Designing an antibody Fv against Arabidopsis HUA2

The target is ENHANCER OF AG-4 protein 2 (HUA2) from Arabidopsis thaliana.

Target sequence: EAAISRDAFEGMLETLSRTRESIGRATRLAIDCAKYGLASEVVELLIRKLESESHFHRKVDLFFLVDSITQHSHSQKGIAGASYVPTVQAALPRLLGAAAPPGTGASDNRRKCLKVLKLWLERKVFPESLLRRYIDDIRASG

Starting Fv, with heavy (H:) and light (L:) chains each numbered sequentially: VH: QVQLVESGGGLVKPGGSLRLSCAASGFTFSDYYMSWIRQAPGKGLEWVSYISSSGSTIYYADSVKGRFTISRDNAKSSLYLQMNSLRAEDTAVYYCARESLTVEYNPWSGYFDYWGQGTLVTVSS VL: DIQMTQSPSSLSASVGDRVTITCQASQDISNYLNWYQQKPGKAPKLLIYDASNLKTGVPSRFSGSGSGTDFTFTISGLQPEDIATYYCQQYDNLPLTFGGGTKVEIK

Computed backbone of the complex, before any changes:
């Protein structure tokens, strides 16, 4: 069951698109994976997909999936082992480094990632000092 | 056929409360993000509140934050807006709107492919 | 908040005329802009999404263009049933905001 859930999520990432339907389906699969203790594996898959992705618009698709998973996890009550929040927090340097790189080709990426970070700040998803540092870093790189 | 039917509007004094309902049919309600949008008489459209398909993500316009509560019951295909501490400036037709499942996901986004007929809320002494 | 400045606030035109409405965002919103039609006494109806995409079933005389901060909505041959108020709406950032509306009337 754990391997089936992971394989389904990995397959979903191959066809992920920036639609409510696609992001929603992938989010549900990620939440299923977390109930088998696979949150770290899911986040590592997302990091690797982001780092290997050559198209800037696809990087945004993947980062919006990270946001969807994170917000669903943040709104849940339950056992910490089912939460994506700590795992995503630890991965933010790699996630943002891949999703919002410096350079003129990624200005839209940086703008969208900044808006997500500001939403996370407003909703207190992660510690304030951490989010402000990442926001400042992205602003400095553009 | 997609239908959204609002109810619960009426006349209420300042400081009062009303609860609006929106009954949905003709589509899988639990798949869709929903919003309340209002229009004061003779004025433009103002977005009020947004709720995700599962109910896990909720946003409010600053003008209603702390006074209004959006909720949904997916088993009943219904959307709600609890309005407390009502003010004269809350007077408006309130529309229930379905966000399209369409082309693009945006964590804070919505465009509204179907709207209900609206229900009038009048806040007056 | 992203301000949406829509102009003109009203216009009168003859049947068959080309009508143009503009919408300016206070910041870059990419193509995340929609156009709605609201006939008197009715709820708004989505016509155009993502600046230029015509919703299924909307007549081809309606069109939209633009990106960034400047957007245009056009009716290429105004019909009597097009009497309505038209609104732009951005969805790049919360709160979702609408333009002030453009009331279109027949001369």
């Amino acid at each position: 069951e754990a391997a089936i859930s992971r394989d389904a999520f990995e397959g979903m990432l191959e066809t992920l698109s920036r639609t409510r339907e696609s992001i929603g389906r992938a989010t549900r699969l990620a939440i299923d994976c977390a109930k088998y203790g696979l949150a770290s594996e899911v986040v590592e898959l997302l990091i690797r997909k982001l780092e290997s992705e050559s198209h800037f618009h696809r990087k945004v698709d993947l980062f919006f999936l990270v946001d969807s998973i994170t917000q669903h996890s943040h709104s849940q009550k339950g056992i910490a082992g089912a939460s994506y929040v700590p795992t995503v927090q630890a991965a933010l340097p790699r996630l943002l480094g891949a999703a919002a790189p410096p350079g003129t080709g990624a200005s839209d990426n940086r703008r969208k990632c900044l808006k997500v970070l500001k939403l996370w700040l407003e909703r207190k998803v992660f510690p304030e000092s951490l989010l402000r540092r990442y926001i400042d870093d992205i602003r400095a790189s553009g | 056929q997609v239908q959204l039917v609002e109810s619960g509007g009426g006349l209420v004094k300042p400081g009062g409360s009303l609860r609006l309902s929106c009954a949905a049919s003709g589509f899988t309600f639990s798949d869709y993000y929903m919003s309340w949008i209002r229009q004061a008489p003779g004025k433009g459209l103002e977005w009020v509140s947004y709720i995700s398909s599962s109910g896990s993500t909720i946003y409010y316009a600053d003008s209603v934050k702390g006074r209004f509560t959006i909720s949904r019951d997916n088993a009943k295909s219904s959307l709600y807006l609890q309005m407390n501490s009502l003010r004269a400036e809350d007077t408006a037709v309130y529309y229930c709107a379905r966000e399209s499942l369409t082309v693009e996901y945006n964590p804070w986004s919505g465009y509204f492919d179907y709207w209900g007929q609206g229900t009038l809320v009048t806040v007056s002494s | 908040d992203i301000q949406m400045t829509q102009s003109p606030s009203s216009l009168s035109a003859s049947v068959g005329d080309r009508v143009t409405i503009t919408c300016q965002a206070s910041q870059d919103i990419s193509n995340y802009l929609n156009w709605y039609q609201q006939k008197p006494g009715k709820a708004p109806k989505l016509l155009i999404y993502d600046a230029s995409n015509l919703k299924t079933g909307v007549p081809s005389r309606f069109s939209g263009s633009g990106s960034g901060t400047d957007f245009t909505f056009t009716i290429s041959g105004l019909q009597p049933e097009d009497i309505a108020t038209y609104y732009c709406q951005q969805y790049d950032n919360l709160p979702l905001t609408f333009g002030g509306g453009t009331k279109v009337e027949i001369k």

Every structure and binding outcome here comes from prediction, not measurement.

Q: The starting design has no reliable pose, so H:T102 and H:V103 in CDR-H3 have no assignable contacts. Is H:T102P with H:V103D a gain or a loss for binding?

A: Seemingly neither; the prediction is equally poor. Proline stiffens a loop and aspartate adds negative charge, but no dependable pose emerges.

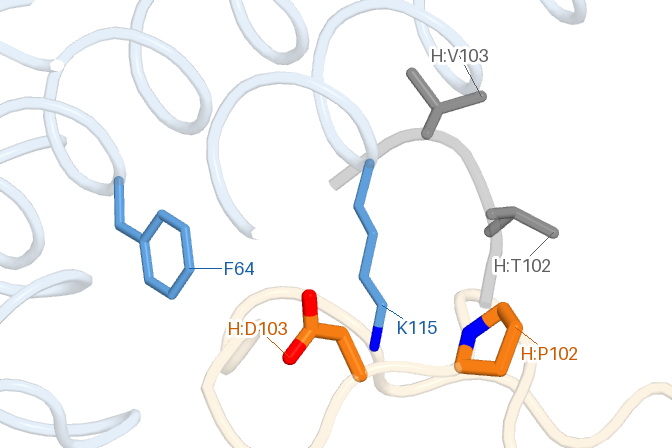
H:T102P and H:V103D near target F64 and K115, with the parent overlaid on the variant's pose, old side chains gray, new ones orange and target residues blue. Here and below, any dashes link polar atoms that lie close in one sampled model; a bond that most other predictions lack is treated as absent in the text.

Q: Suppose someone pairs H:V103D with H:L101Y, at another CDR-H3 position with no known partner. Would that be an upgrade?

A: No, more of a predicted wash. Even with an aromatic ring added, the placement remains uncertain.

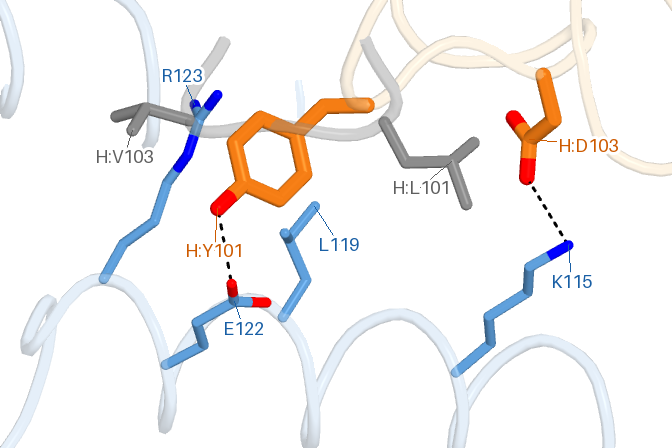
H:L101Y and H:V103D, parent overlaid, with target K115, L119, E122 and R123.

Q: Is a variant combining H:V103D with H:N106A, whose asparagine is likewise unplaced, worth synthesizing for tighter binding?

A: Probably not; modelled binding is just as poor, with no trustworthy contacts to interpret. The starting design remains the parent sequence.

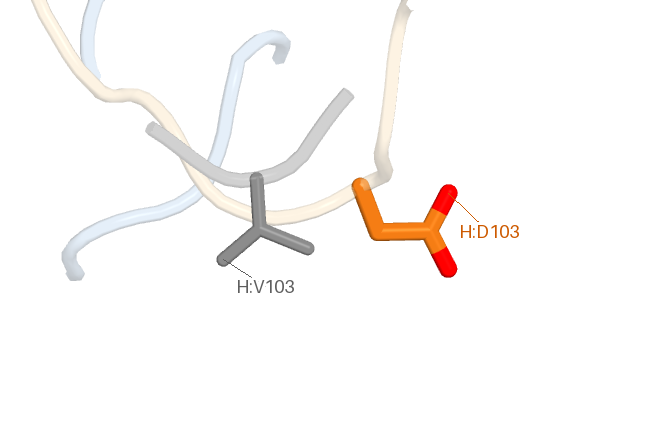
H:V103D, parent overlaid, with no target residue close enough to draw.

Q: In CDR-L3, L:N93 and L:L94 also lack defined contacts. Could L:N93D with L:L94R boost binding?

A: Yes, predicted binding rises greatly, and this becomes the parent sequence. L:D93 grazes target K115, and L:R94 grazes target E122. Each meets an opposite charge, which may help orient the antibody, though such light contacts explain the jump only partly and neither substitution is tested alone.

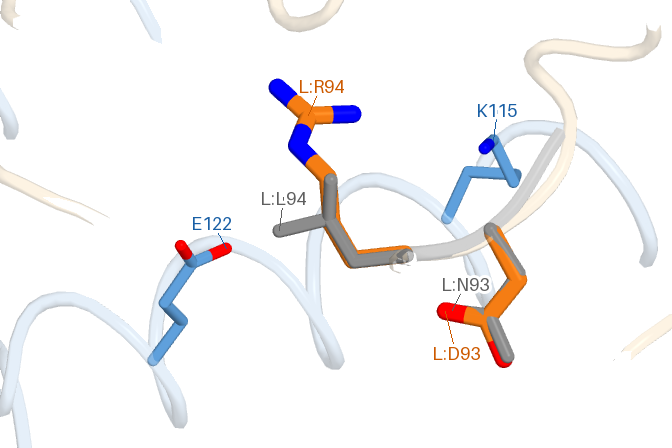
L:N93D and L:L94R, parent overlaid, with target K115 and E122.

Q: H:L101 and H:T102 now both brush target R20. Is H:L101G with H:T102D a gain or a loss?

A: Seemingly a wash in the prediction, so the parent sequence stands. Neither new residue holds a target contact, and H:Y105 loses its hydrogen bond to target D67 and its packing against S68. The contacts do not explain why this costs so little.

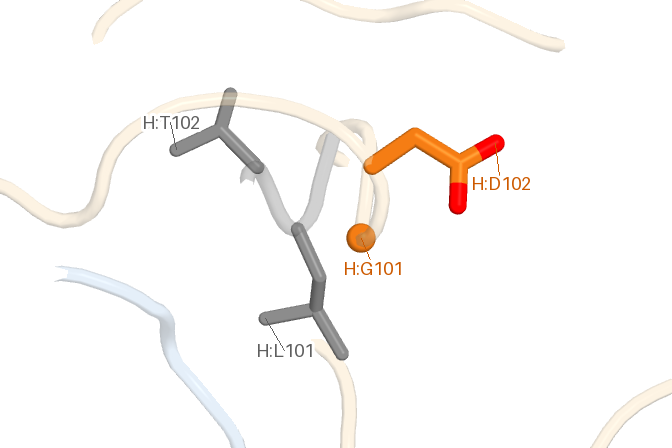
H:L101G and H:T102D, parent overlaid, with no target residue within drawing range.

Q: H:Y59 in CDR-H2 rests against target E122, and H:W108 in CDR-H3 against K115. L:S30 in CDR-L1 skims target R111, and L:D93 skims K115. Would swapping in H:Y59H, H:W108Q, L:S30H and L:D93E be an upgrade?

A: No, computed binding is about level, and none is kept. H:Q108 just reaches target R20, while the other three have no lasting partner. The antibody sits differently, so this says little about any single contact.

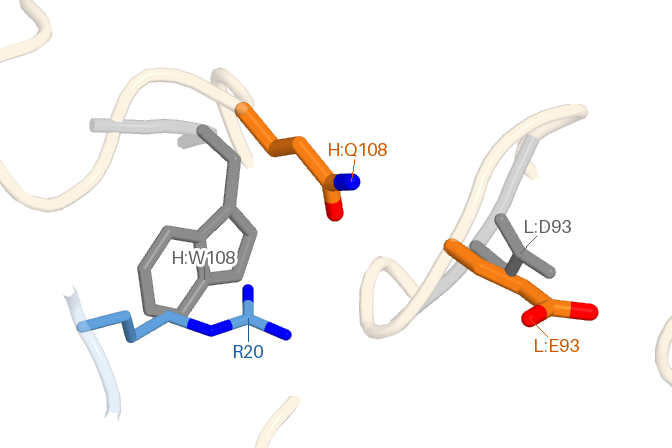
H:W108Q and L:D93E, parent overlaid, with target R20.

Q: H:T57 in CDR-H2 lies against target R123, and H:V103 shares a backbone hydrogen bond with target R20. L:S30 grazes target R111, while L:L96 in CDR-L3 has no stable contact. Is a variant with H:T57Y, H:V103R, L:S30D and L:L96F worth synthesizing?

A: Yes, likely worth it: predicted binding is far better, and all four enter the parent sequence. H:Y57 hydrogen-bonds to target H74 and lies against H74, S75 and R123. H:R103 keeps the backbone bond and adds packing with target T19. L:D30 forms a salt bridge to target R111 as L:D92 loses its own, and L:F96 stays unengaged.

Elsewhere, H:Y33 meets target R123, H:T102 gains a backbone hydrogen bond to R20, and L:D93 pairs with K118, although H:Y105 stops packing against R18 and R20. The tyrosine's reach and better charge matching plausibly help, but the credit cannot be divided.

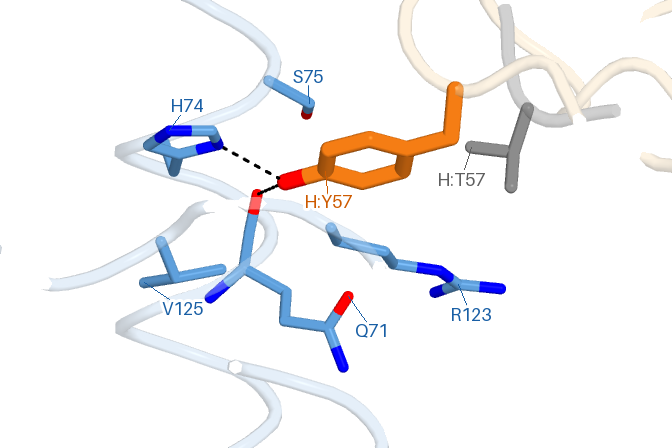
H:T57Y with target Q71, H74, S75, R123 and V125.

Q: H:T102 bonds to target R20 through its backbone. Could H:T102Y boost binding?

A: No, it sharply reduces predicted binding, and threonine stays. The backbone bond survives, and H:P107 and L:D28 gain contacts with target V116 and R111, respectively. However, packing is lost between H:Y33 and target R123, H:Y57 and H74, and H:L101 and R20. The bulky ring probably shifts the wider interface.

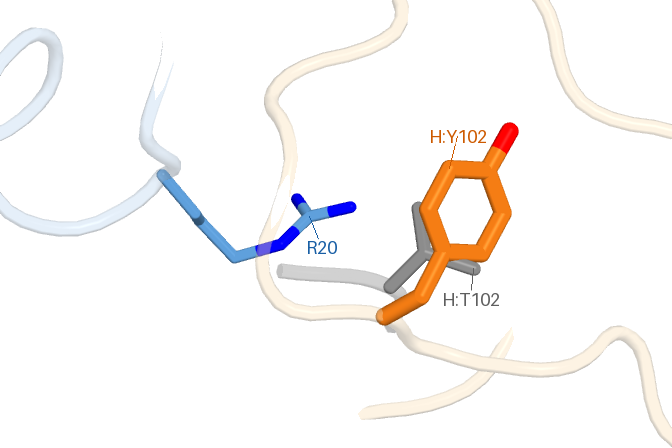
H:T102Y with target R20.

Q: L:D30 forms a salt bridge with target R111, whereas H:S35 in CDR-H1, H:S109 in CDR-H3 and L:F96 make no consistent target contact. Are H:S35H, H:S109A, L:D30E and the reversion L:F96L together a gain or a loss?

A: Seemingly a gain in modelled binding, and this becomes the parent sequence. The longer L:E30 lies against target R111 and forms salt bridges with both R111 and K112, despite approaching the like-charged D108. H:Y50 gains packing with target E122, and H:Y105 with R18. The other three new residues remain unengaged but might shape the loops, so glutamate cannot take sole credit.

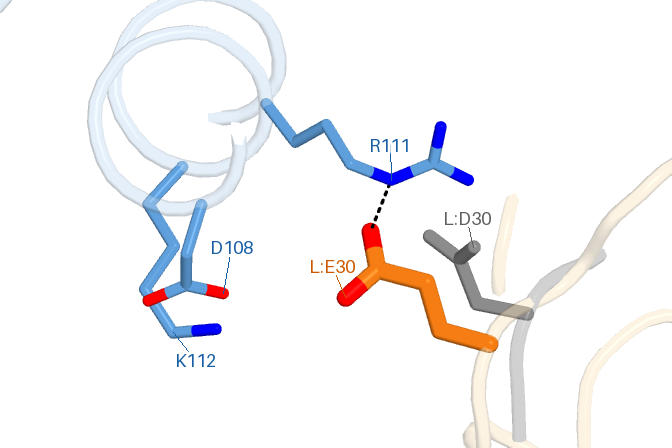
L:D30E with target D108, R111 and K112.

Q: Suppose someone swaps in L:E30Y, replacing the glutamate that bridges target R111 and K112. Would that be an upgrade?

A: No, more of a wash by prediction, and glutamate stays. Tyrosine still leans on target R111, but the salt bridges go, as does packing of H:Y105 with target R18 and H:P107 with D67. Relief from repulsion by target D108 may offset those losses.

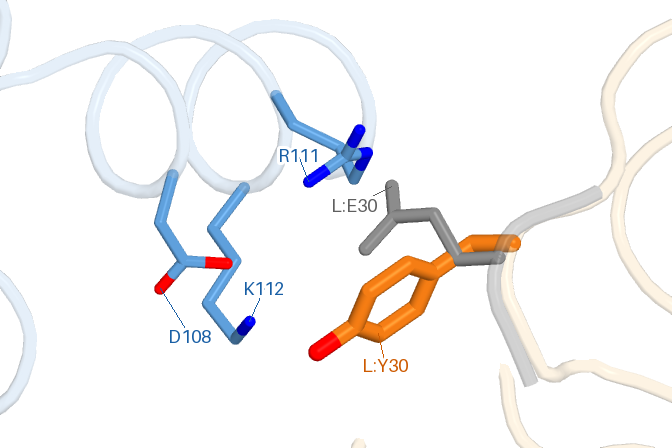
L:E30Y with target D108, R111 and K112.

Q: H:D31 in CDR-H1 has no regular partner on the target. Is the H:D31Y variant worth synthesizing?

A: Probably not; computed binding looks unchanged, and it is not kept. Tyrosine finds no partner either, presumably because this position lies outside the interface.

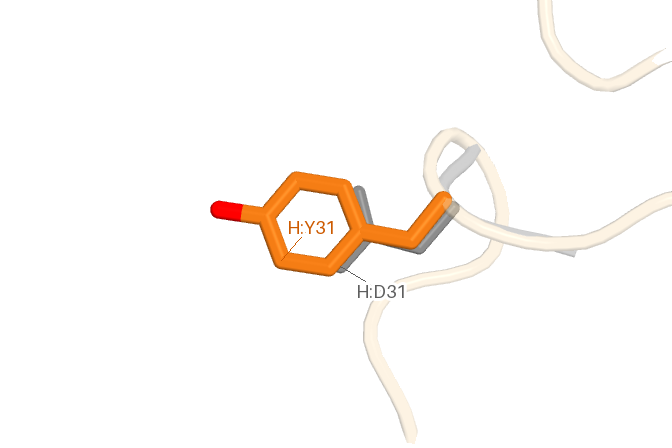
H:D31Y, with no target residue near enough to show.

Q: H:Y59 rests on target E122, H:T102 bonds to R20, and L:D93 now only brushes K115 and K118. Could H:Y59Q, H:T102Q and L:D93Q boost binding?

A: No, they reduce predicted binding and are dropped. The glutamines retain the contacts with target E122, R20 and, faintly, K118. H:P107 gains packing with target F64, and L:E30 a salt bridge to K115. However, H:Y33 loses its hydrogen bond and packing with target R123, and H:Y50 its packing with E122. Loosening that patch may be the cost, though this variant cannot say which substitution is responsible.

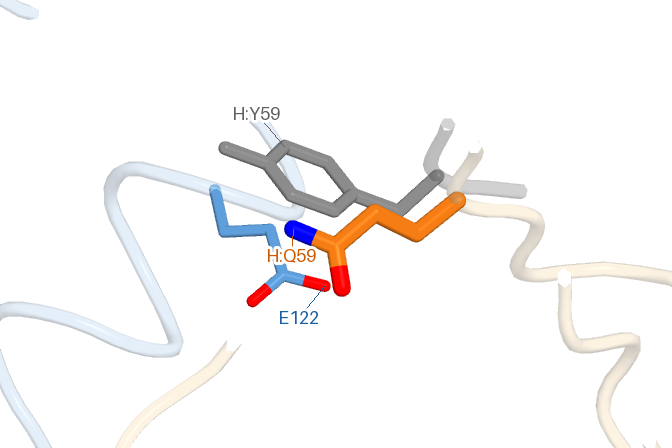
H:Y59Q with target E122.

Q: Neither H:D31 nor H:S100 in CDR-H3 holds on to the target. Is H:D31E with H:S100T a gain or a loss?

A: Seemingly neither; expected binding is level, and the parent sequence stands. Both substitutions are conservative, and neither creates a contact.

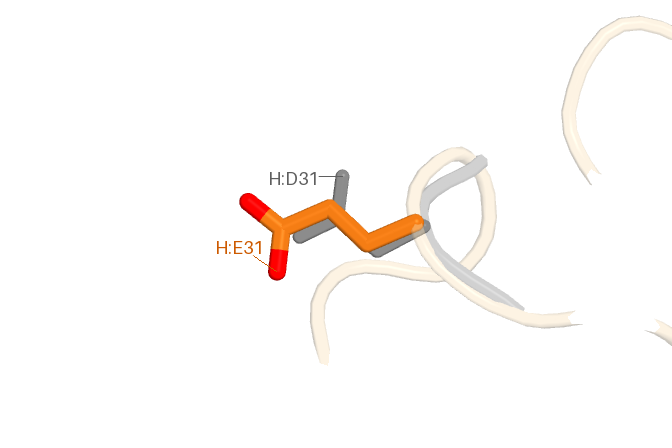
H:D31E, with no target residue close enough to appear.

Q: Suppose someone makes H:T102Q alone, where threonine's backbone bonds to target R20. Would that be an upgrade?

A: No, a predicted downgrade. The bond persists, but H:P107 trades packing with target L119 for F64. As with tyrosine, a larger side chain seems to displace the loop, whereas compact aspartate is tolerated alongside H:L101G in an earlier parent sequence.

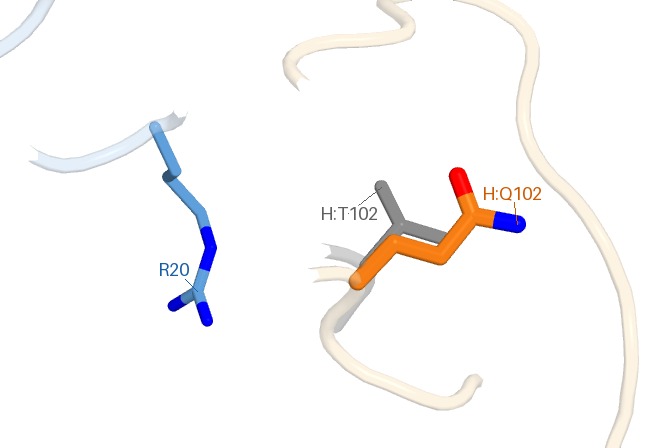
H:T102Q with target R20.

The best design overall carries H:S35H, H:T57Y, H:V103R, H:S109A, L:S30E, L:N93D and L:L94R. It has a confidently modelled interface and is predicted to bind far better than the start.

Final sequence: VH: QVQLVESGGGLVKPGGSLRLSCAASGFTFSDYYMHWIRQAPGKGLEWVSYISSSGSYIYYADSVKGRFTISRDNAKSSLYLQMNSLRAEDTAVYYCARESLTREYNPWAGYFDYWGQGTLVTVSS VL: DIQMTQSPSSLSASVGDRVTITCQASQDIENYLNWYQQKPGKAPKLLIYDASNLKTGVPSRFSGSGSGTDFTFTISGLQPEDIATYYCQQYDDRPLTFGGGTKVEIK

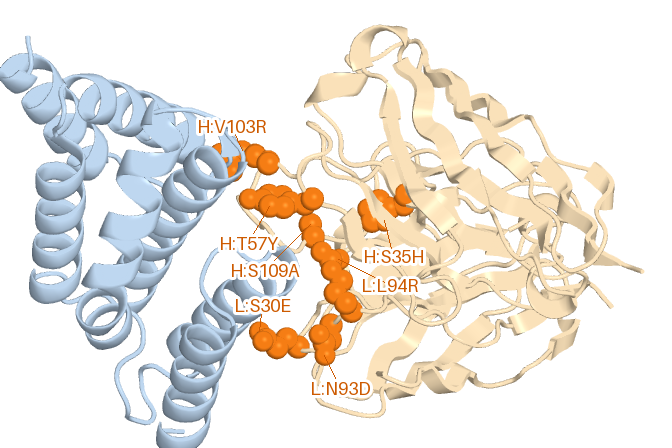
The whole final complex, with the target pale blue, the binder pale orange and side chains that differ from the start as orange spheres.

Against this largely basic site, the predictions favor matching charges on the light chain: L:E30 for target R111 and K112, L:D92 for K115, and L:R94 for the acidic E122. Tyrosine serves about equally at L:30. On the heavy chain they favor tyrosines, which can both pack and hydrogen-bond, with H:Y33, H:Y50 and H:Y59 around target E122 and R123, and H:Y57 joining H:S56 around H74 and S75.

In CDR-H3, they favor backbone bonds from H:T102, H:R103 and H:Y105 to the target loop spanning R18 to R20. Ring-shaped side chains cover the adjoining helices: H:Y105 on target I23, F64 and S68, H:P107 on D67 and L119, and H:W108 on F64, K112 and K115.

The predictions argue against larger residues such as tyrosine or glutamine at H:102, and show no benefit from the substitutions at H:31. Because every gain comes from grouped substitutions, they support those combinations more firmly than any single member.